# Side-chain replacements in a minibinder for hypoxanthine phosphoribosyltransferase

The target, hypoxanthine phosphoribosyltransferase from the Terrabacteria group: MDSTHRLVPLFTSQQIASRISELAAEIKRDYHDRCPLMLGVLKGSFVFLADLVRQLDFPVELDFIRVASYGAGQETSGRVKLLSEPVAAVEGRHVLLVEDIVDSGITTDFINGWLKAKGTASVKLCALLDKPSRRRREVGVDYRGFVVPDRFVVGYGLDMDEKYRNLPGISVLNGE

The starting 64-residue binder: MKEKNKLFIKQMIAIYKEEGNLTKEQMEAVVDMVKDDPPTKEDMKEFGEGFREMYKKHGYEVPQ

Co-folded model of the target and the binder:
Amino acid sequence: MDSTHRLVPLFTSQQIASRISELAAEIKRDYHDRCPLMLGVLKGSFVFLADLVRQLDFPVELDFIRVASYGAGQETSGRVKLLSEPVAAVEGRHVLLVEDIVDSGITTDFINGWLKAKGTASVKLCALLDKPSRRRREVGVDYRGFVVPDRFVVGYGLDMDEKYRNLPGISVLNGE
Amino acid sequence: MKEKNKLFIKQMIAIYKEEGNLTKEQMEAVVDMVKDDPPTKEDMKEFGEGFREMYKKHGYEVPQ
Repeated sequence: MDSTHRLVPLFTSQQIASRISELAAEIKRDYHDRCPLMLGVLKGSFVFLADLVRQLDFPVELDFIRVASYGAGQETSGRVKLLSEPVAAVEGRHVLLVEDIVDSGITTDFINGWLKAKGTASVKLCALLDKPSRRRREVGVDYRGFVVPDRFVVGYGLDMDEKYRNLPGISVLNGE
Repeated sequence: MKEKNKLFIKQMIAIYKEEGNLTKEQMEAVVDMVKDDPPTKEDMKEFGEGFREMYKKHGYEVPQ
């Protein structure tokens, strides 16, 4: 048995950069005069957020929120724990939540509820990847990078056991 | 076909038109999705000739 996983490219770094440019234009049309709080969902979104905001040529602010699945190793818990709140107050802000991937929608649903309870002026979601085949909560994705098939994906911030986050593109991870 | 799946197909067609090819994994994902959620005649009209060209380029029989 070989524990080496096989990486099969799904989206190249160039394809991702091109899509981010399109997303930035969409976001600019909606937010250029609102100074939105770009709220990155750590850790996976950090690459996407960095590349996205460098394309936003209007005032924005940045902050982060970090969540984890309850009971690492309990695959079916469906619970989310808040590990780190944003430092900036979100009350009255126009928040654009930035995620690397939305699959079950559980993380998004949790964060949306948390933001609503804090009295934000608005919340929208920008996701680099949308994996609707795994959806367990219906959530709105207002800015969508790519729809992905029912495959394990890594790279561009996405990981398996903290591995592969540094890959420049997004690959399917096949076990062999 | 579900709207989310049509979005994926359209994204693959757009990549194909821009680059002239898809990766093997991209094309296999298209084929698998079409098998699991077949497009209607209206979906095929929406995809246009790019879909048929993409299938033929990668050696697959066009589903309609």

Two binder helices lie across a target site made of a strand (V8 to F11), a loop (R144 to R151) and nearby residues such as Q15, P132 and V172. The site mixes nonpolar side chains with exposed backbone and positive charge.

All structures and changes in binding here are computed, and none has been checked by measurement. Each variant is made from, and compared with, the best design so far, called the incumbent.

## Helix 2 and the target strand

What does A29I do in the binder's helix 2?

It comes out far ahead in the prediction and becomes the incumbent. Alanine touches target P149, whereas isoleucine reaches V8 and L10 on the target strand, probably filling nonpolar space that a methyl group leaves empty. Helix 1 also adjusts: binder L7 meets target V147 and binder F8 meets target L10, although a hydrogen bond to the target's G145 backbone is among the contacts lost.

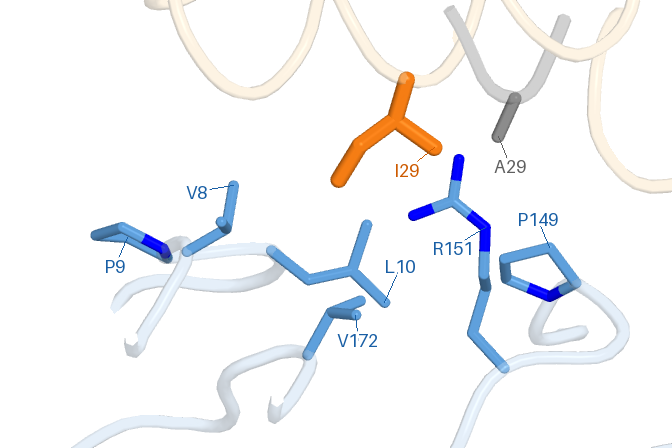
A29I near target V8, L10 and P149, with the old side chain gray, the new one orange and target residues blue. These views use one predicted model apiece and draw its polar contacts as dashes; the text goes by what most predictions agree on, which may be fewer bonds.

How does Q26S fare, one turn earlier?

Computed binding goes down. Glutamine hydrogen-bonds to the target's L10 backbone and Q15. Serine still touches L10 but makes neither bond, presumably because it is too short.

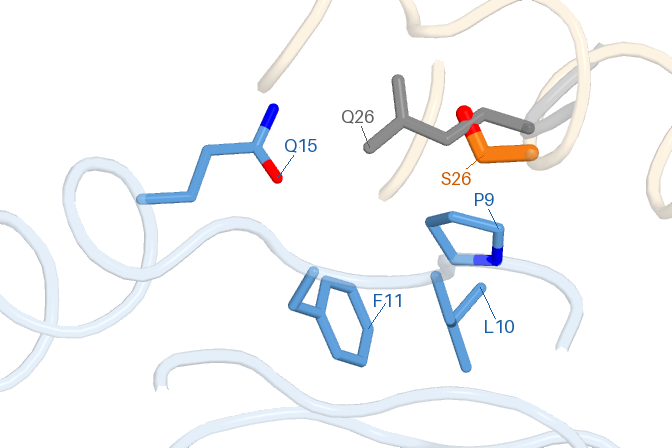
Q26S beside target L10 and Q15.

## Along the target loop and beside P132

What follows from Q11L in helix 1?

The variant ranks far worse. Glutamine rests against target F11, F146 and V147 and hydrogen-bonds to the V147 backbone. With leucine, the binder cannot be placed reliably, so there are no new contacts to compare. A purely nonpolar side chain may be ill suited to this stretch of exposed backbone.

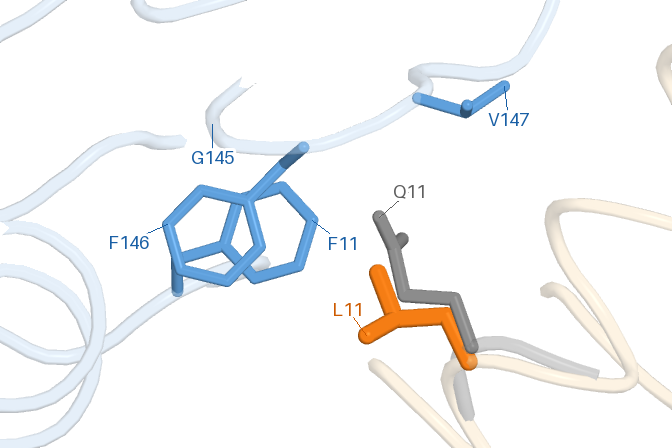
Q11L laid onto the earlier design's pose, with target F11, F146 and V147.

Does K4A, near the start of helix 1, make a difference?

It is predicted to bind more tightly and is carried forward. Both side chains touch target P132 and S133, and binder Q11 loses contact with target F11, so the contacts do not explain the gain. Shedding a flexible, positively charged side chain may help.

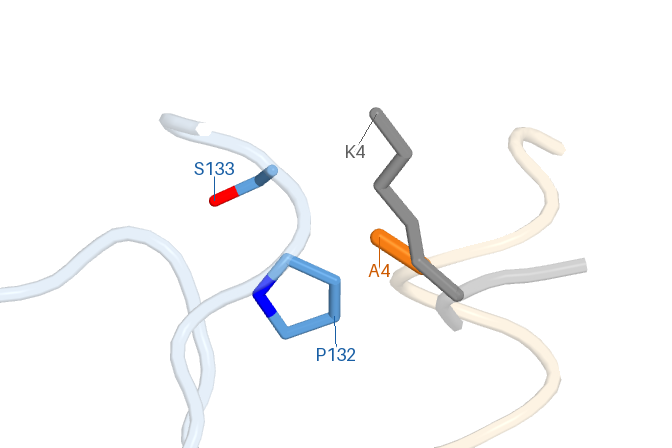
K4A next to target P132 and S133.

What about M33V in helix 2?

The modelled interface improves, and valine joins the incumbent. Like methionine, it lies against target P149. The new contacts arise elsewhere: binder I29 reaches target V172, while binder E28 and D36 form salt bridges with target R6 and R151, respectively. The more compact side chain may let the helix settle better.

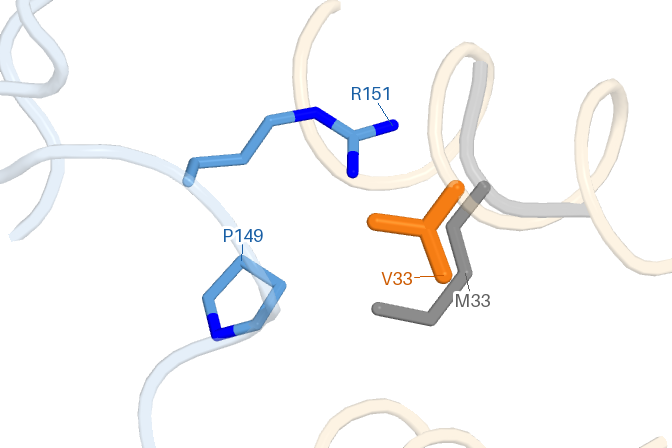
M33V with target P149 and R151.

Back in helix 1, how does A4H compare?

It ranks about the same, so alanine stays. Histidine keeps the contacts with target P132 and S133, which suggests that small size alone is not what favors alanine over lysine.

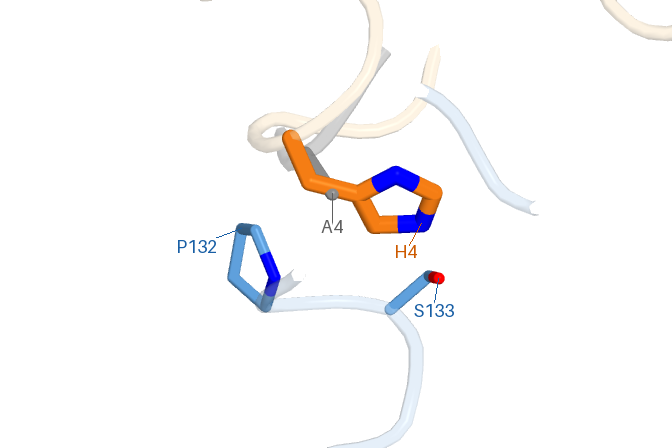
A4H beside target P132 and S133.

## Charged residues at the rim

What is the effect of E18N in helix 1?

Computed binding is essentially unchanged. Glutamate sits near the like-charged target E22, while asparagine has no lasting target contact. Any relief from repulsion may be small, or offset by the loss of binder E28's salt bridge to target R6.

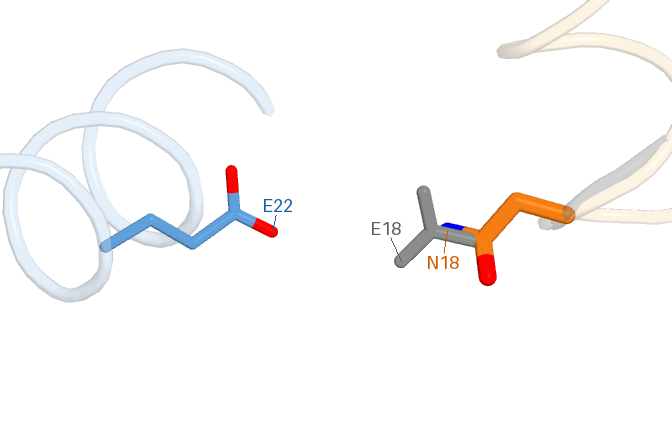
E18N and target E22.

And D32S in helix 2?

It comes out level in the prediction. Aspartate's salt bridge with target R151 gives way to hydrogen bonds from serine's side chain and backbone to the same arginine, apparently an even trade.

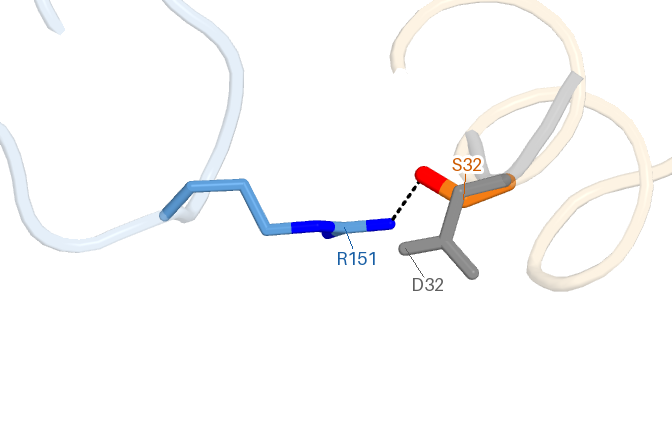
D32S and target R151.

## The middle of the interface

How does helix 1 respond to I15Y?

The modelled interface deteriorates. Isoleucine lies against target F11, but tyrosine meets target F146 instead, and binder E19 no longer nestles against target Q15. The larger ring probably fits poorly in isoleucine's space.

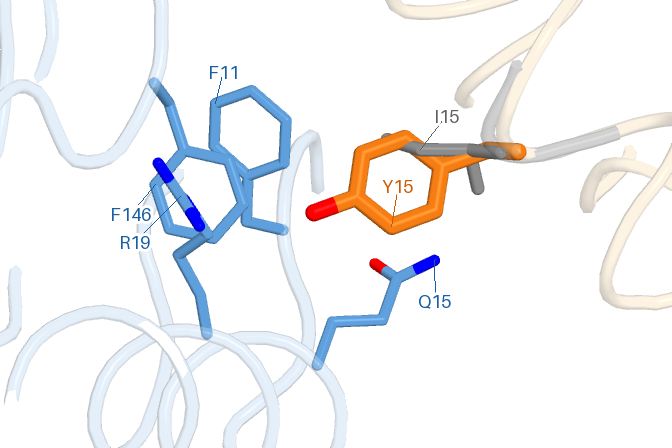
I15Y among target F11, Q15 and F146.

What happens with I29L, an exchange of isomers in helix 2?

This variant is predicted to bind more weakly. Leucine keeps target L10 but trades target V8 and V172 for P149 and R151, and binder E28 loses its salt bridge. Alanine also touches P149 and misses V8, so isoleucine's advantage seems to lie in a shape that directs bulk toward the strand.

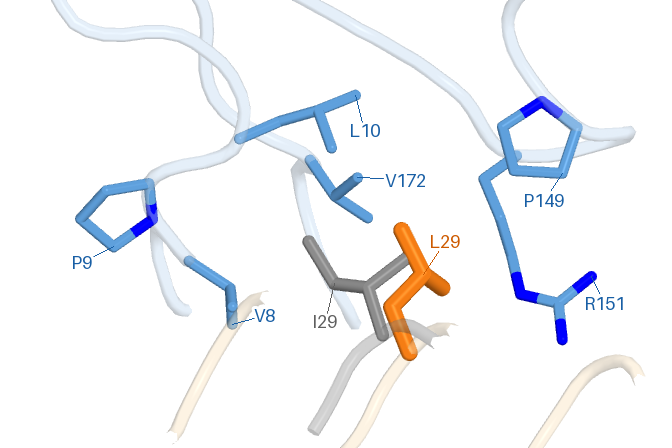
I29L among target V8, L10, P149, R151 and V172.

Where does F8I in helix 1 rank?

It falls far behind in the prediction. Isoleucine retains the target loop's V147, V148 and P149 but misses L10 on the strand. Several other contacts go too, including that of binder I29 with target V172, although binder M12 gains target F11. The aromatic ring probably matters because it spans loop and strand.

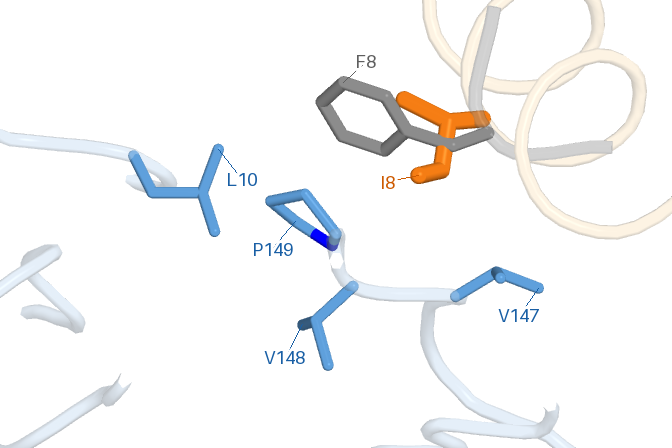
F8I with target L10, V147, V148 and P149.

What does Q11K do in the same helix?

Its rank is about that of the incumbent, which stays. Lysine keeps target F146, loses the hydrogen bond to target V147 and comes near the like-charged target R19. Binder F8 loses part of its loop contact, while binder M12 and I15 gain target L10 and Q15, perhaps in compensation. The hydrogen bond thus appears dispensable, and a polar tip may be what separates glutamine and lysine from leucine.

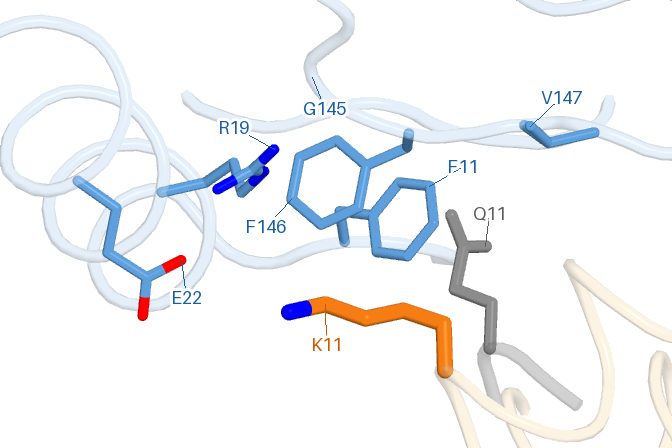
Q11K near target R19, F146 and V147.

## The flanks of the two helices

Does A14D in helix 1 matter?

Computed binding holds steady. Neither alanine nor aspartate makes persistent contact with the target, which probably explains why the added charge is tolerated.

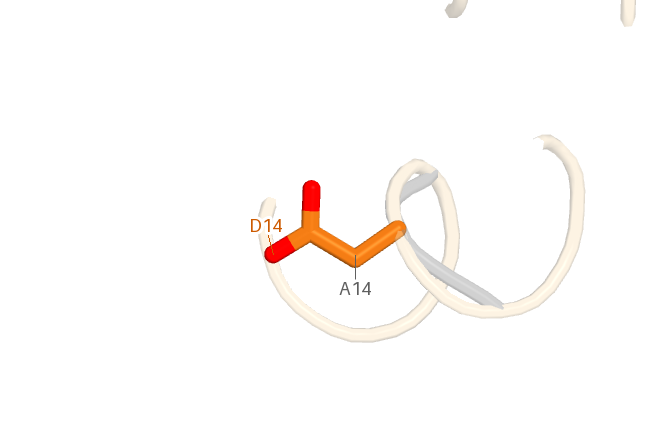
A14D, with no target residue close enough to be drawn.

How does E25V fare in helix 2?

Computed binding drops sharply. Glutamate lies against target V8 and P9, whereas valine keeps only P9. Binder E28 also parts from target R6, and binder I29 from target V172. Valine's branching or lack of charge may disturb how this end of the helix sits.

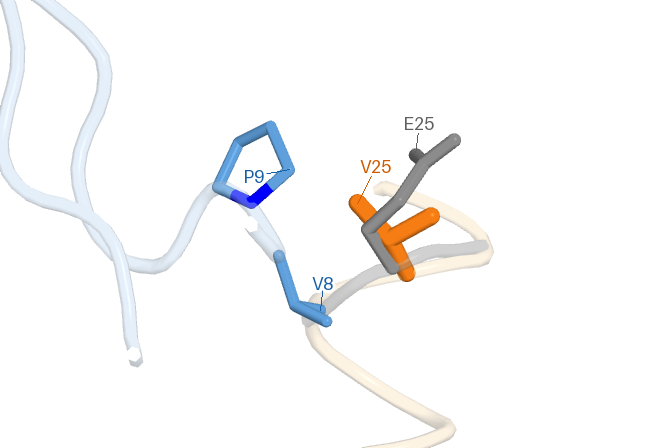
E25V beside target V8 and P9.

What comes of D36E, farther along that helix?

The modelled interface is about as good as before. Both acids form a salt bridge with target R151, whose flexible side chain can presumably accommodate the extra length.

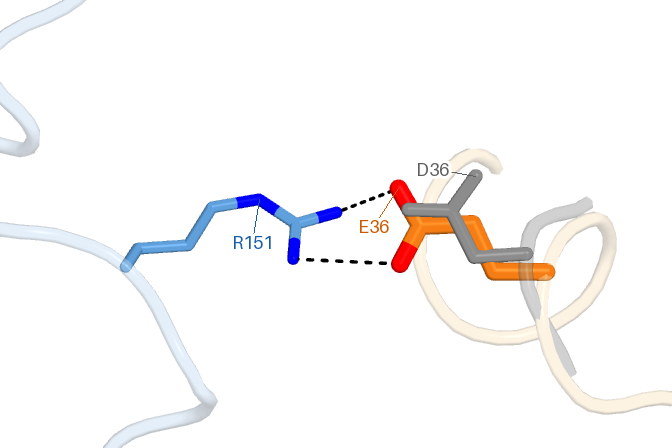
D36E and target R151.

And E25D, back near the start of helix 2?

It ranks alongside the incumbent and is not adopted. Aspartate preserves the contacts with target V8 and P9 despite being shorter, so lost length alone is unlikely to explain the valine result.

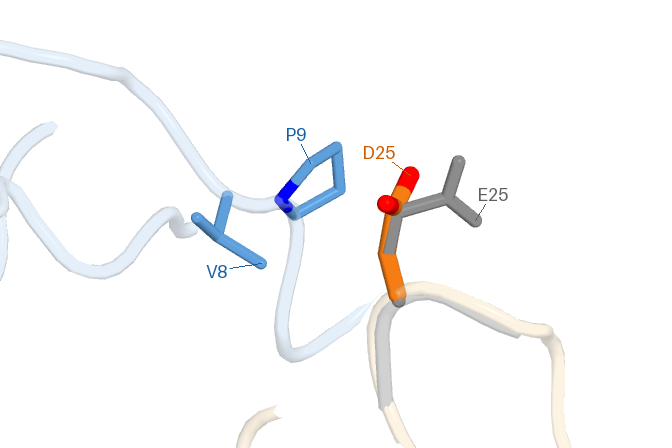
E25D beside target V8 and P9.

## The interface as a whole

The best design carries K4A, A29I and M33V. It ranks far better than the start, and its interface is predicted with confidence.

Its sequence: MKEANKLFIKQMIAIYKEEGNLTKEQMEIVVDVVKDDPPTKEDMKEFGEGFREMYKKHGYEVPQ

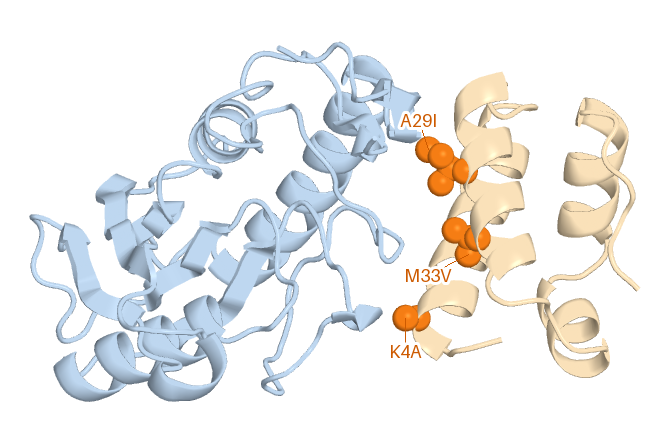
The whole final complex, with the target pale blue, the binder pale orange and the side chains from K4A, A29I and M33V as orange spheres.

The predictions favor a closely fitted nonpolar center. Binder F8 spans target L10 and the V147 to P149 loop, binder I29 covers target V8, L10 and V172, binder I15 meets target F11, and a compact binder V33 rests on target P149. Shape counts as well as hydrophobicity, so the choices to avoid are isoleucine at 8, tyrosine at 15, alanine or leucine at 29, and methionine at 33.

Around that center, they favor glutamine over serine at binder position 26, where it reaches the target's L10 backbone and Q15. They also prefer a long, polar-tipped residue to leucine at 11, either acid to valine at 25, and alanine or histidine to lysine at 4. Target R151 accepts aspartate or serine at binder position 32 and either acid at 36, while binder positions 14 and 18 tolerate the replacements tried.